Design review of a minibinder against a ChrR-like cupin protein

The surface this binder covers is mostly loop, with short pieces of strand, and it mixes charged side chains, small nonpolar patches and exposed backbone. It belongs to a ChrR-like cupin domain-containing protein from Alphaproteobacteria. The binder is a helical miniprotein of 75 residues.

Target sequence: MQMDPADSKKVVLDTDALDWQPGPEAGVDIKPLHEFGDEKVMLMRILAGTRIARHRHEAGTELFVLDGTLADEDGTYGKGAWQRQPAGSVHEPFSEQGCVFYVKKGHFV

Starting binder sequence: SMSEEEQARLLRLQLARTVEEGLAQGRSDEQIVEQLKKYLAKRKENADPENPNLLRALEKVAGEPEAIMAAVAAQ

The predicted pose of the binder on its target:
């Protein structure tokens, strides 16, 4: 299954049929959905007990929790939580029980 | 940085989770084992060559997909 790198066509994916791929860190898996220019869209899974190192977002990020619980310095977010973080935000996310979320990065600054 | 043992443990957990999901989706054992091998190959392809602990963990786990499949299926 191939993404549309020219960003010129309607794309429909059955994300349950996609395989999880290795993410950027141990304990993190991804399903890439879209990439165009600096914009990246994916599903992300964080395995139970995983803490992602503190990092700064170079561009804006939006996420939507699909399953489980995602936490950071400001709170804990369950299924249905939506958040938008501006460029330059710094956070250290973790998930005690594991979670799955949709994330879009790089579509705003 | 993570030790070789910690990285191997996380790799095995990620493979085991993949098996659980494949079984829940009705995939065959052969399909799931192939998926585990592809996952490990992708991780090795993307590995920083200056990260010897990850490379050694990948070598240790490379022979384990069939065993992990069998262990999870037996639960």
């Amino acid at each position: 299954m191939q993404m549309d790198p020219a960003d010129s066509k309607k794309v429909v994916l059955d994300t349950d049929a996609l395989d999880w791929q290795p993410g950027p860190e141990a304990g993190v898996d991804i399903k890439p959905l879209h990439e165009f220019g600096d914009e990246k869209v994916m599903l992300m899974r964080i395995l139970a007990g995983t803490r992602i190192a503190r990092h700064r977002h170079e561009a804006g990020t939006e996420l939507f929790v699909l399953d489980g619980t995602l936490a950071d310095e400001d709170g804990t977010y369950g299924k249905g939580a939506w958040q938008r973080q501006p460029a330059g935000s710094v956070h250290e996310p973790f998930s005690e029980q594991g979670c799955v979320f949709y994330v879009k990065k790089g579509h705003f600054v | 940085s993570m030790s070789e043992e910690e990285q191997a443990r996380l790799l095995r957990l990620q493979l085991a989770r993949t098996v659980e999901e494949g079984l829940a989706q009705g995939r065959s054992d052969e399909q799931i084992v192939e998926q585990l091998k592809k996952y490990l190959a992708k991780r090795k392809e993307n590995a920083d060559p200056e990260n010897p602990n990850l490379l050694r963990a990948l070598e240790k786990v490379a022979g384990e997909p069939e065993a992990i499949m069998a262990a999870v299926a037996a639960q």

Every structure and every effect on binding described here is computed, and none is measured. Each variant is made from the baseline, the best design up to that point, and swaps always refer to binder residues.

The R17D/R27H mutation is predicted to compromise affinity severely. In the starting design, binder R17 on helix 1 rests against target L47, near the like charge of target R45, while binder R27, in a loop, forms a salt bridge with target D19. An aspartate might seem a good partner for target R45, but the variant cannot be placed reliably, and neither swap can be blamed alone.

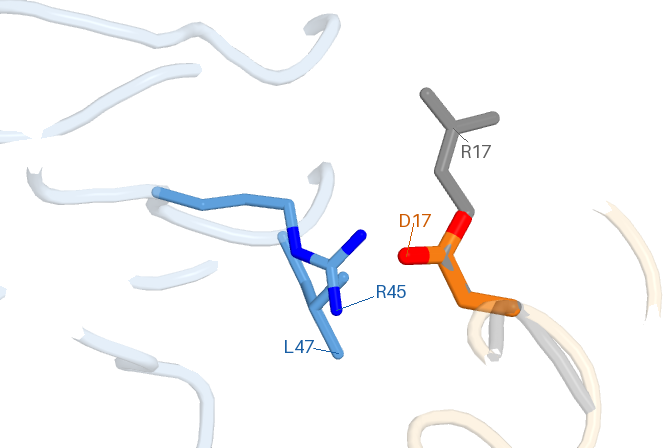
R17D overlaid on the earlier pose, with the old side chain in gray, the new one in orange and target R45 and L47 in blue. Dashes in these pictures mark polar contacts in a single prediction; a bond that most other predictions lack is treated as absent in the text.

Relative to the baseline, R17Y/R43Q seems to strongly disfavor formation of the modelled complex. Tyrosine removes the positive charge beside target R45, and glutamine replaces a helix 2 arginine that lies against target P22. No dependable binding arrangement emerges, so any relief of repulsion is evidently not enough.

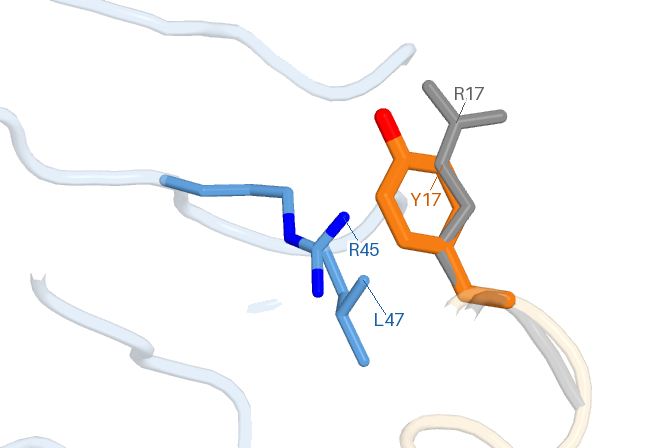
R17Y overlaid on the earlier pose, beside target R45 and L47.

Following L10K/Q35Y, the complex is predicted to be much less stable, and its geometry is uncertain. Binder L10 on helix 1 normally touches target A26, and binder Q35 on helix 2 hydrogen-bonds to target D19. A charge at a nonpolar contact and a bulky ring at a polar one are both plausible costs.

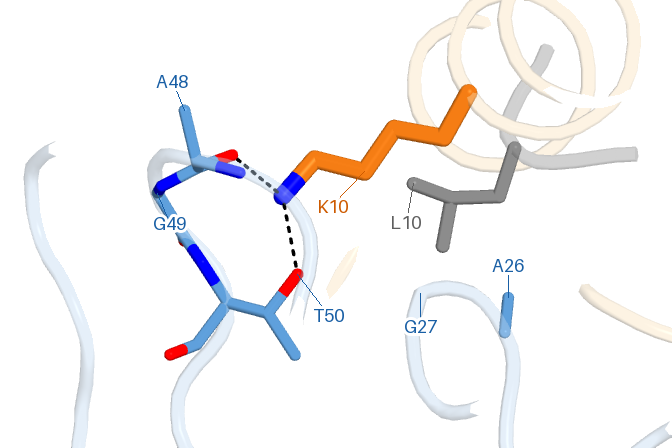
L10K with target A26, G27, A48, G49 and T50.

The R17L/Y39M mutation lowers predicted affinity and leaves the binder without a clear placement. Binder Y39 on helix 2 lies against target Q21, P22 and D29 and hydrogen-bonds to that aspartate. Methionine offers neither a ring nor a hydrogen-bond donor, though the swap at position 17 may contribute too.

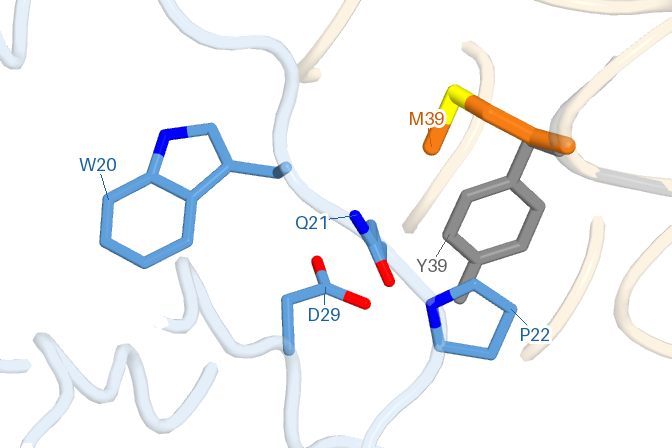
Y39M overlaid on the earlier pose, with target W20, Q21, P22 and D29.

Compared with the baseline, E21R is expected to disfavor complex formation. Binder E21 on helix 1 hydrogen-bonds to target W20 and forms a salt bridge with target R45. The variant has no trustworthy pose, but a long, positive side chain facing that arginine is a likely source of trouble.

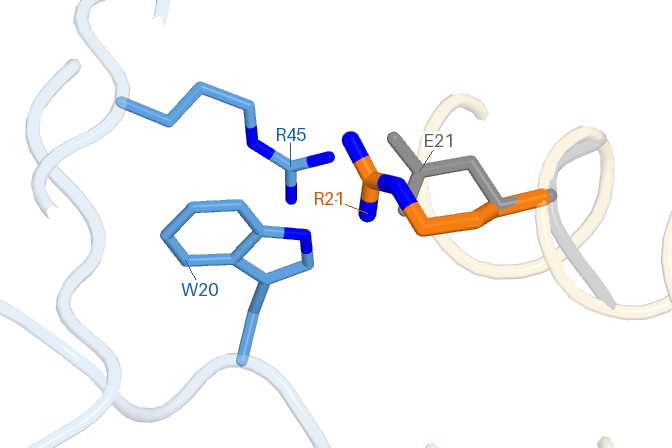
E21R overlaid on the earlier pose, with target W20 and R45.

Following E21N, the modelled complex is more stable, and this variant becomes the baseline. Asparagine gives up both glutamate interactions and makes no persistent contact of its own. Elsewhere, binder M2 moves from target A26 to T50, binder Q7 reaches target A26, binder L10 gains target T50, and binder Q35 lets go of target D19. A shorter, neutral residue may allow helix 1 to settle better against the target's loops.

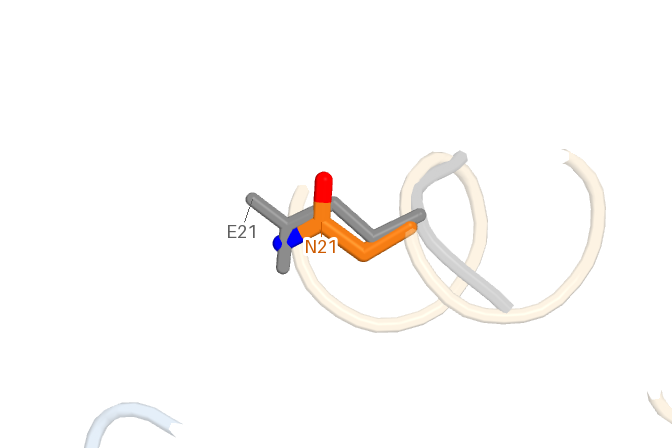
E21N with the old binder overlaid on the new pose and no target residue near enough to be drawn.

The N46L mutation sharply reduces predicted affinity. Binder N46 on helix 2 has no lasting contact with the target in this baseline, and the leucine variant cannot be positioned with confidence. The contacts do not explain the loss.

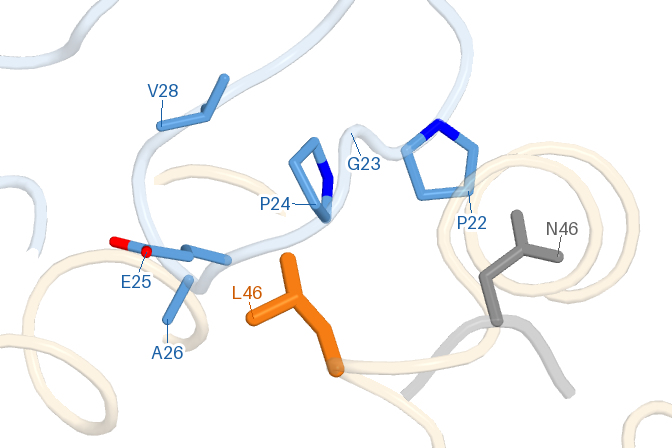
N46L overlaid on the earlier pose, with target P22 through A26 and V28.

Relative to the baseline, Y39W is predicted to weigh heavily against complex formation. Binder Y39 now touches target P22 and D29 and still hydrogen-bonds to the latter. The larger indole may not fit that space, although there is no reliable pose to confirm it.

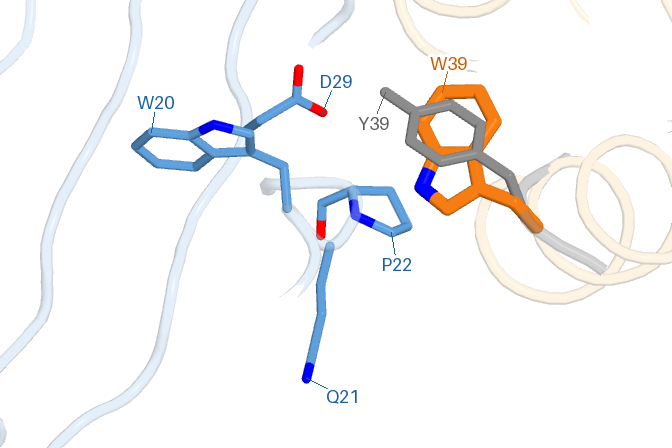
Y39W overlaid on the earlier pose, with target W20, Q21, P22 and D29.

After R17V/Y39R, the computed complex is far less stable and poorly defined. Valine removes the like charge near target R45, and arginine could in principle pair with target D29. Charge matching alone seems a poor guide here, perhaps because a flexible arginine cannot replace a ring against target P22.

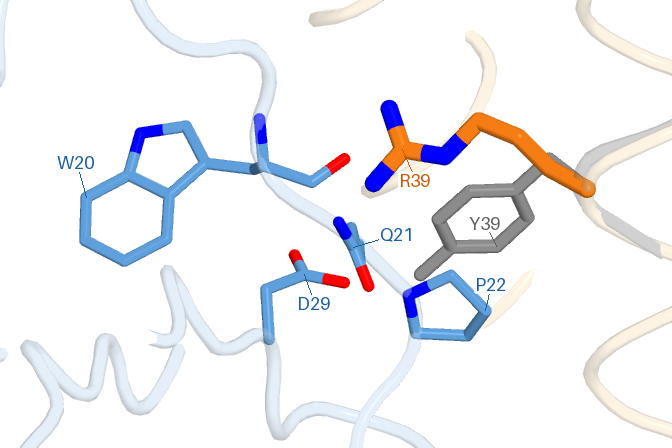
Y39R overlaid on the earlier pose, with target W20, Q21, P22 and D29.

The Q7Y/Y39L mutation greatly compromises predicted affinity, and again no firm placement results. Tyrosine adds bulk where binder Q7 on helix 1 meets target A26, while leucine cannot supply the hydrogen bond from position 39 to target D29. Either swap could be responsible.

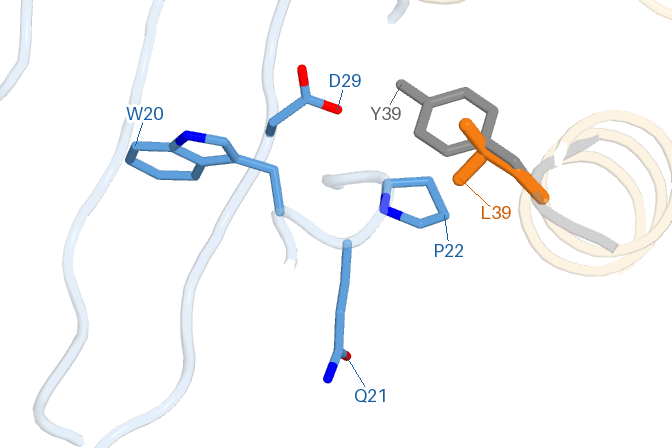
Y39L overlaid on the earlier pose, with target W20, Q21, P22 and D29.

Against the baseline, Y39H/L54M seems to strongly favor formation of the modelled complex, and both swaps are carried forward. Binder H39 stays on target P22 but gives up target D29, so the tyrosine's hydrogen bond is dispensable in this setting. On helix 3, binder L54 only grazes target P24 and A26, whereas the longer M54 settles against target E25 and A26.

Binder Q25 also gains a hydrogen bond to target D19, and binder N46 gains one to the backbone of target G23. Binder L13 leaves target L47, and binder K42 and R43 lose their respective hydrogen bonds to target Q21 and the E25 backbone. A compact ring and a flexible nonpolar chain may together fit this loop more closely, but their shares cannot be separated.

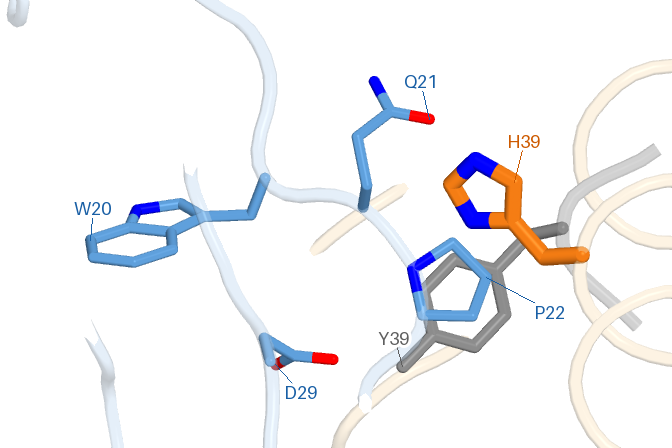
Y39H with target W20, Q21, P22 and D29.

Following N21E, the complex is predicted to be much less stable. Binder N21 only brushes target D19, and restoring glutamate restores the salt bridge with target R45, while binder N46 loses its bond to the backbone of target G23. Asparagine has now outperformed glutamate in two backgrounds, which suggests that this salt bridge comes at the expense of fit elsewhere.

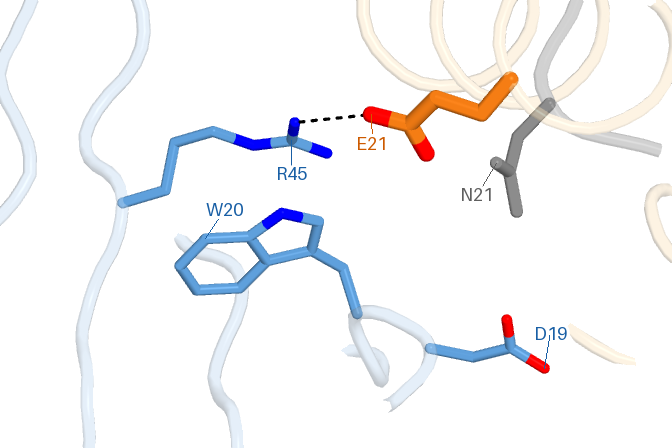
N21E with target D19, W20 and R45.

The R17F/R27L mutation weakens predicted affinity and changes the pose. Binder F17 lies against target I30, P32, K40 and M42, in place of the arginine's approach to target R45. Binder L27 loses the salt bridge with target D19 and finds no regular partner. Removing that anchor while adding an aromatic group may draw the binder toward a less favorable patch.

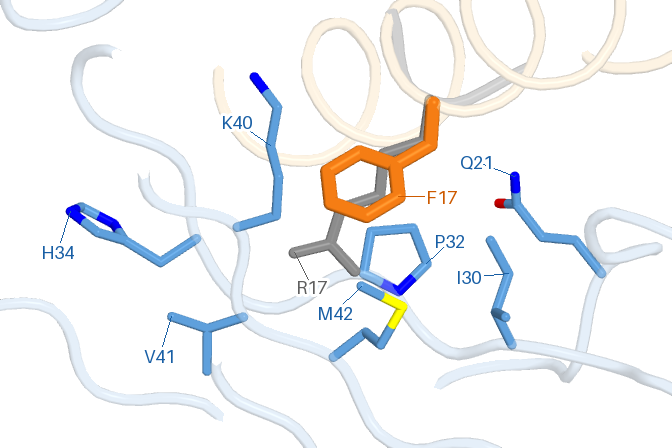
R17F with the old binder overlaid on the new pose, near target residues including I30, P32, K40 and M42.

Relative to the baseline, Q7M/R43F is expected to strongly disfavor complex formation. Binder M7 keeps the contact with target A26. Binder F43 still meets target P22, but lacks the arginine's hydrogen bond to the backbone of target V28 and its salt bridge with target D29. Binder M2 and M54 also lose target R51 and E25, respectively. The missing polar bonds are a likely cause, though the swaps are not tested apart.

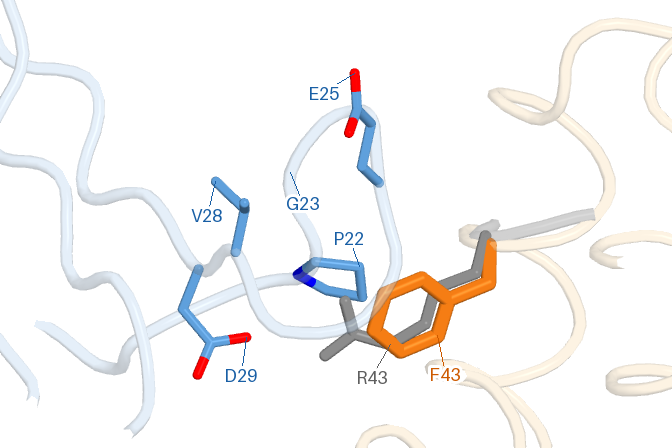
R43F with target P22, G23, E25, V28 and D29.

Following Q25K/N46L, the modelled complex is far more stable, and the pair joins the baseline. On helix 1, binder K25 replaces a hydrogen bond to target D19 with a salt bridge and also bonds to the backbone of target A17. Binder L46 trades its predecessor's backbone hydrogen bond for packing across target P22, G23 and P24, whose proline rings suit a nonpolar side chain. Binder L13 regains target L47, and binder Q35 again bonds to target D19.

N46L alone was very costly in an earlier baseline. Its effect probably depends on its surroundings, whether the accompanying lysine or the intervening Y39H/L54M.

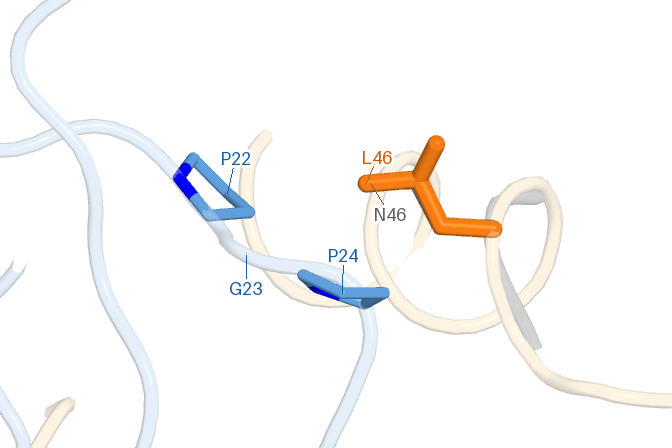
N46L with target P22, G23 and P24.

The L13I mutation leaves predicted affinity about the same and is not kept. Both side chains reach from helix 1 to target L47, suggesting some tolerance for shape at this nonpolar contact. Binder E6 gains a salt bridge with target R51 and binder L10 reaches target L47, without evident benefit.

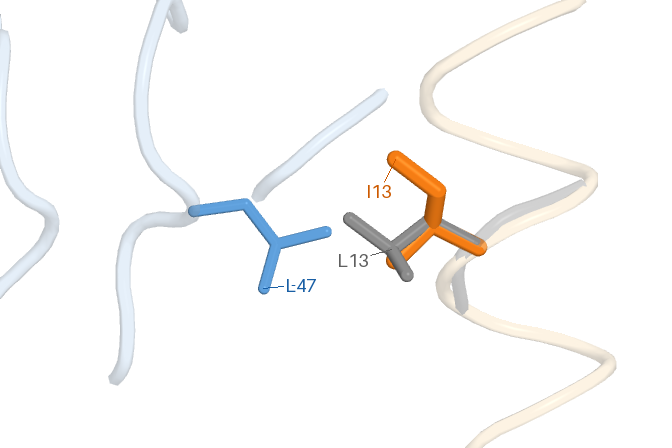
L13I beside target L47.

Compared with the baseline, Q14N/R43G is predicted to make complex formation far less favorable, with no credible pose. Binder Q14 on helix 1 hydrogen-bonds to target D29 and the backbone of target G27 and V28, and also touches target L47. Asparagine may be too short to do the same. Glycine removes the binder R43 side chain from target P22, V28 and D29 and may loosen helix 2 as well.

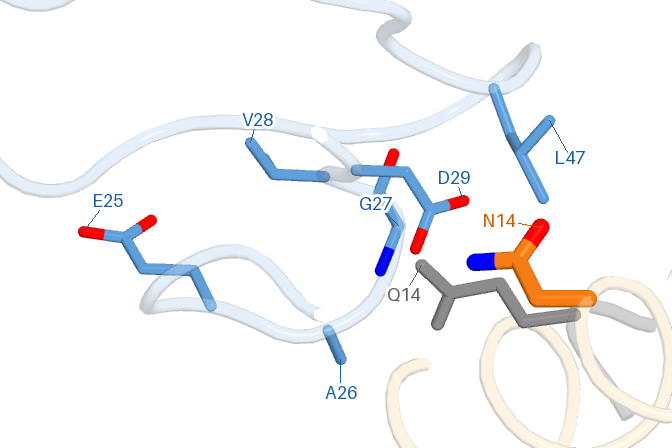
Q14N overlaid on the earlier pose, with target E25 through D29 and L47.

After Q35M/L46G, the computed complex is much less stable. Binder M35 only skims target D19, where glutamine makes a hydrogen bond, and binder G46 has no side chain to cover target P22, G23 and P24. Since E21N improved the design despite losing that same hydrogen bond, the missing leucine may matter more, but this variant does not isolate it.

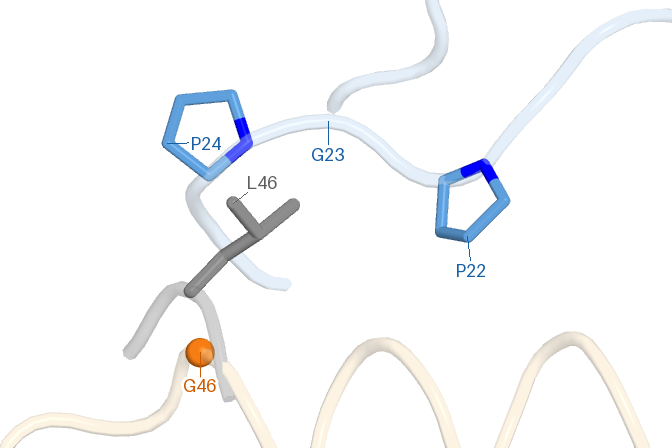
L46G with target P22, G23 and P24.

The best design overall carries E21N/Q25K/Y39H/N46L/L54M. It is predicted to bind far better than the start, and its interface is modelled with confidence.

Final binder sequence: SMSEEEQARLLRLQLARTVENGLAKGRSDEQIVEQLKKHLAKRKELADPENPNMLRALEKVAGEPEAIMAAVAAQ

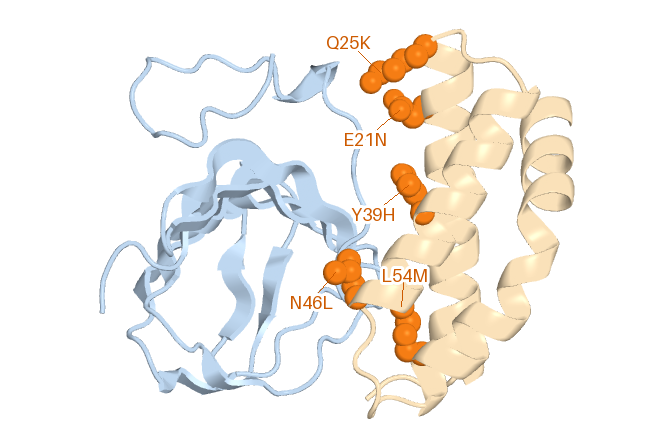
The whole final complex, with the target in pale blue, the binder in pale orange and the side chains that differ from the start as orange spheres.

The predictions favor a binder that covers the target loop from P22 to A26 with closely fitting side chains: a compact histidine ring at binder position 39, leucine at 46 and methionine at 54, best treated as a set together with lysine at 25. On helix 1, binder L10 and L11 add nonpolar contact with target A26, and either leucine or isoleucine at 13 serves against target L47.

Around that packing, they favor polar anchors. Binder Q14 and R43 hold target D29 and the neighboring backbone, while binder K25, R27 and Q35 surround target D19. Binder position 21 does best as a small, neutral asparagine, which also bonds to target D19 in the final complex.

They argue against glutamate or arginine at binder position 21 and tryptophan at 39. On the weaker evidence of paired swaps, they also discourage losing the ring at 39, charging position 10, stripping the side chain from 46, and shortening the polar anchors or making them nonpolar. Binder R17 looks mismatched beside target R45, yet every variant replacing it fares worse, always alongside a second swap, so its own contribution remains unsettled.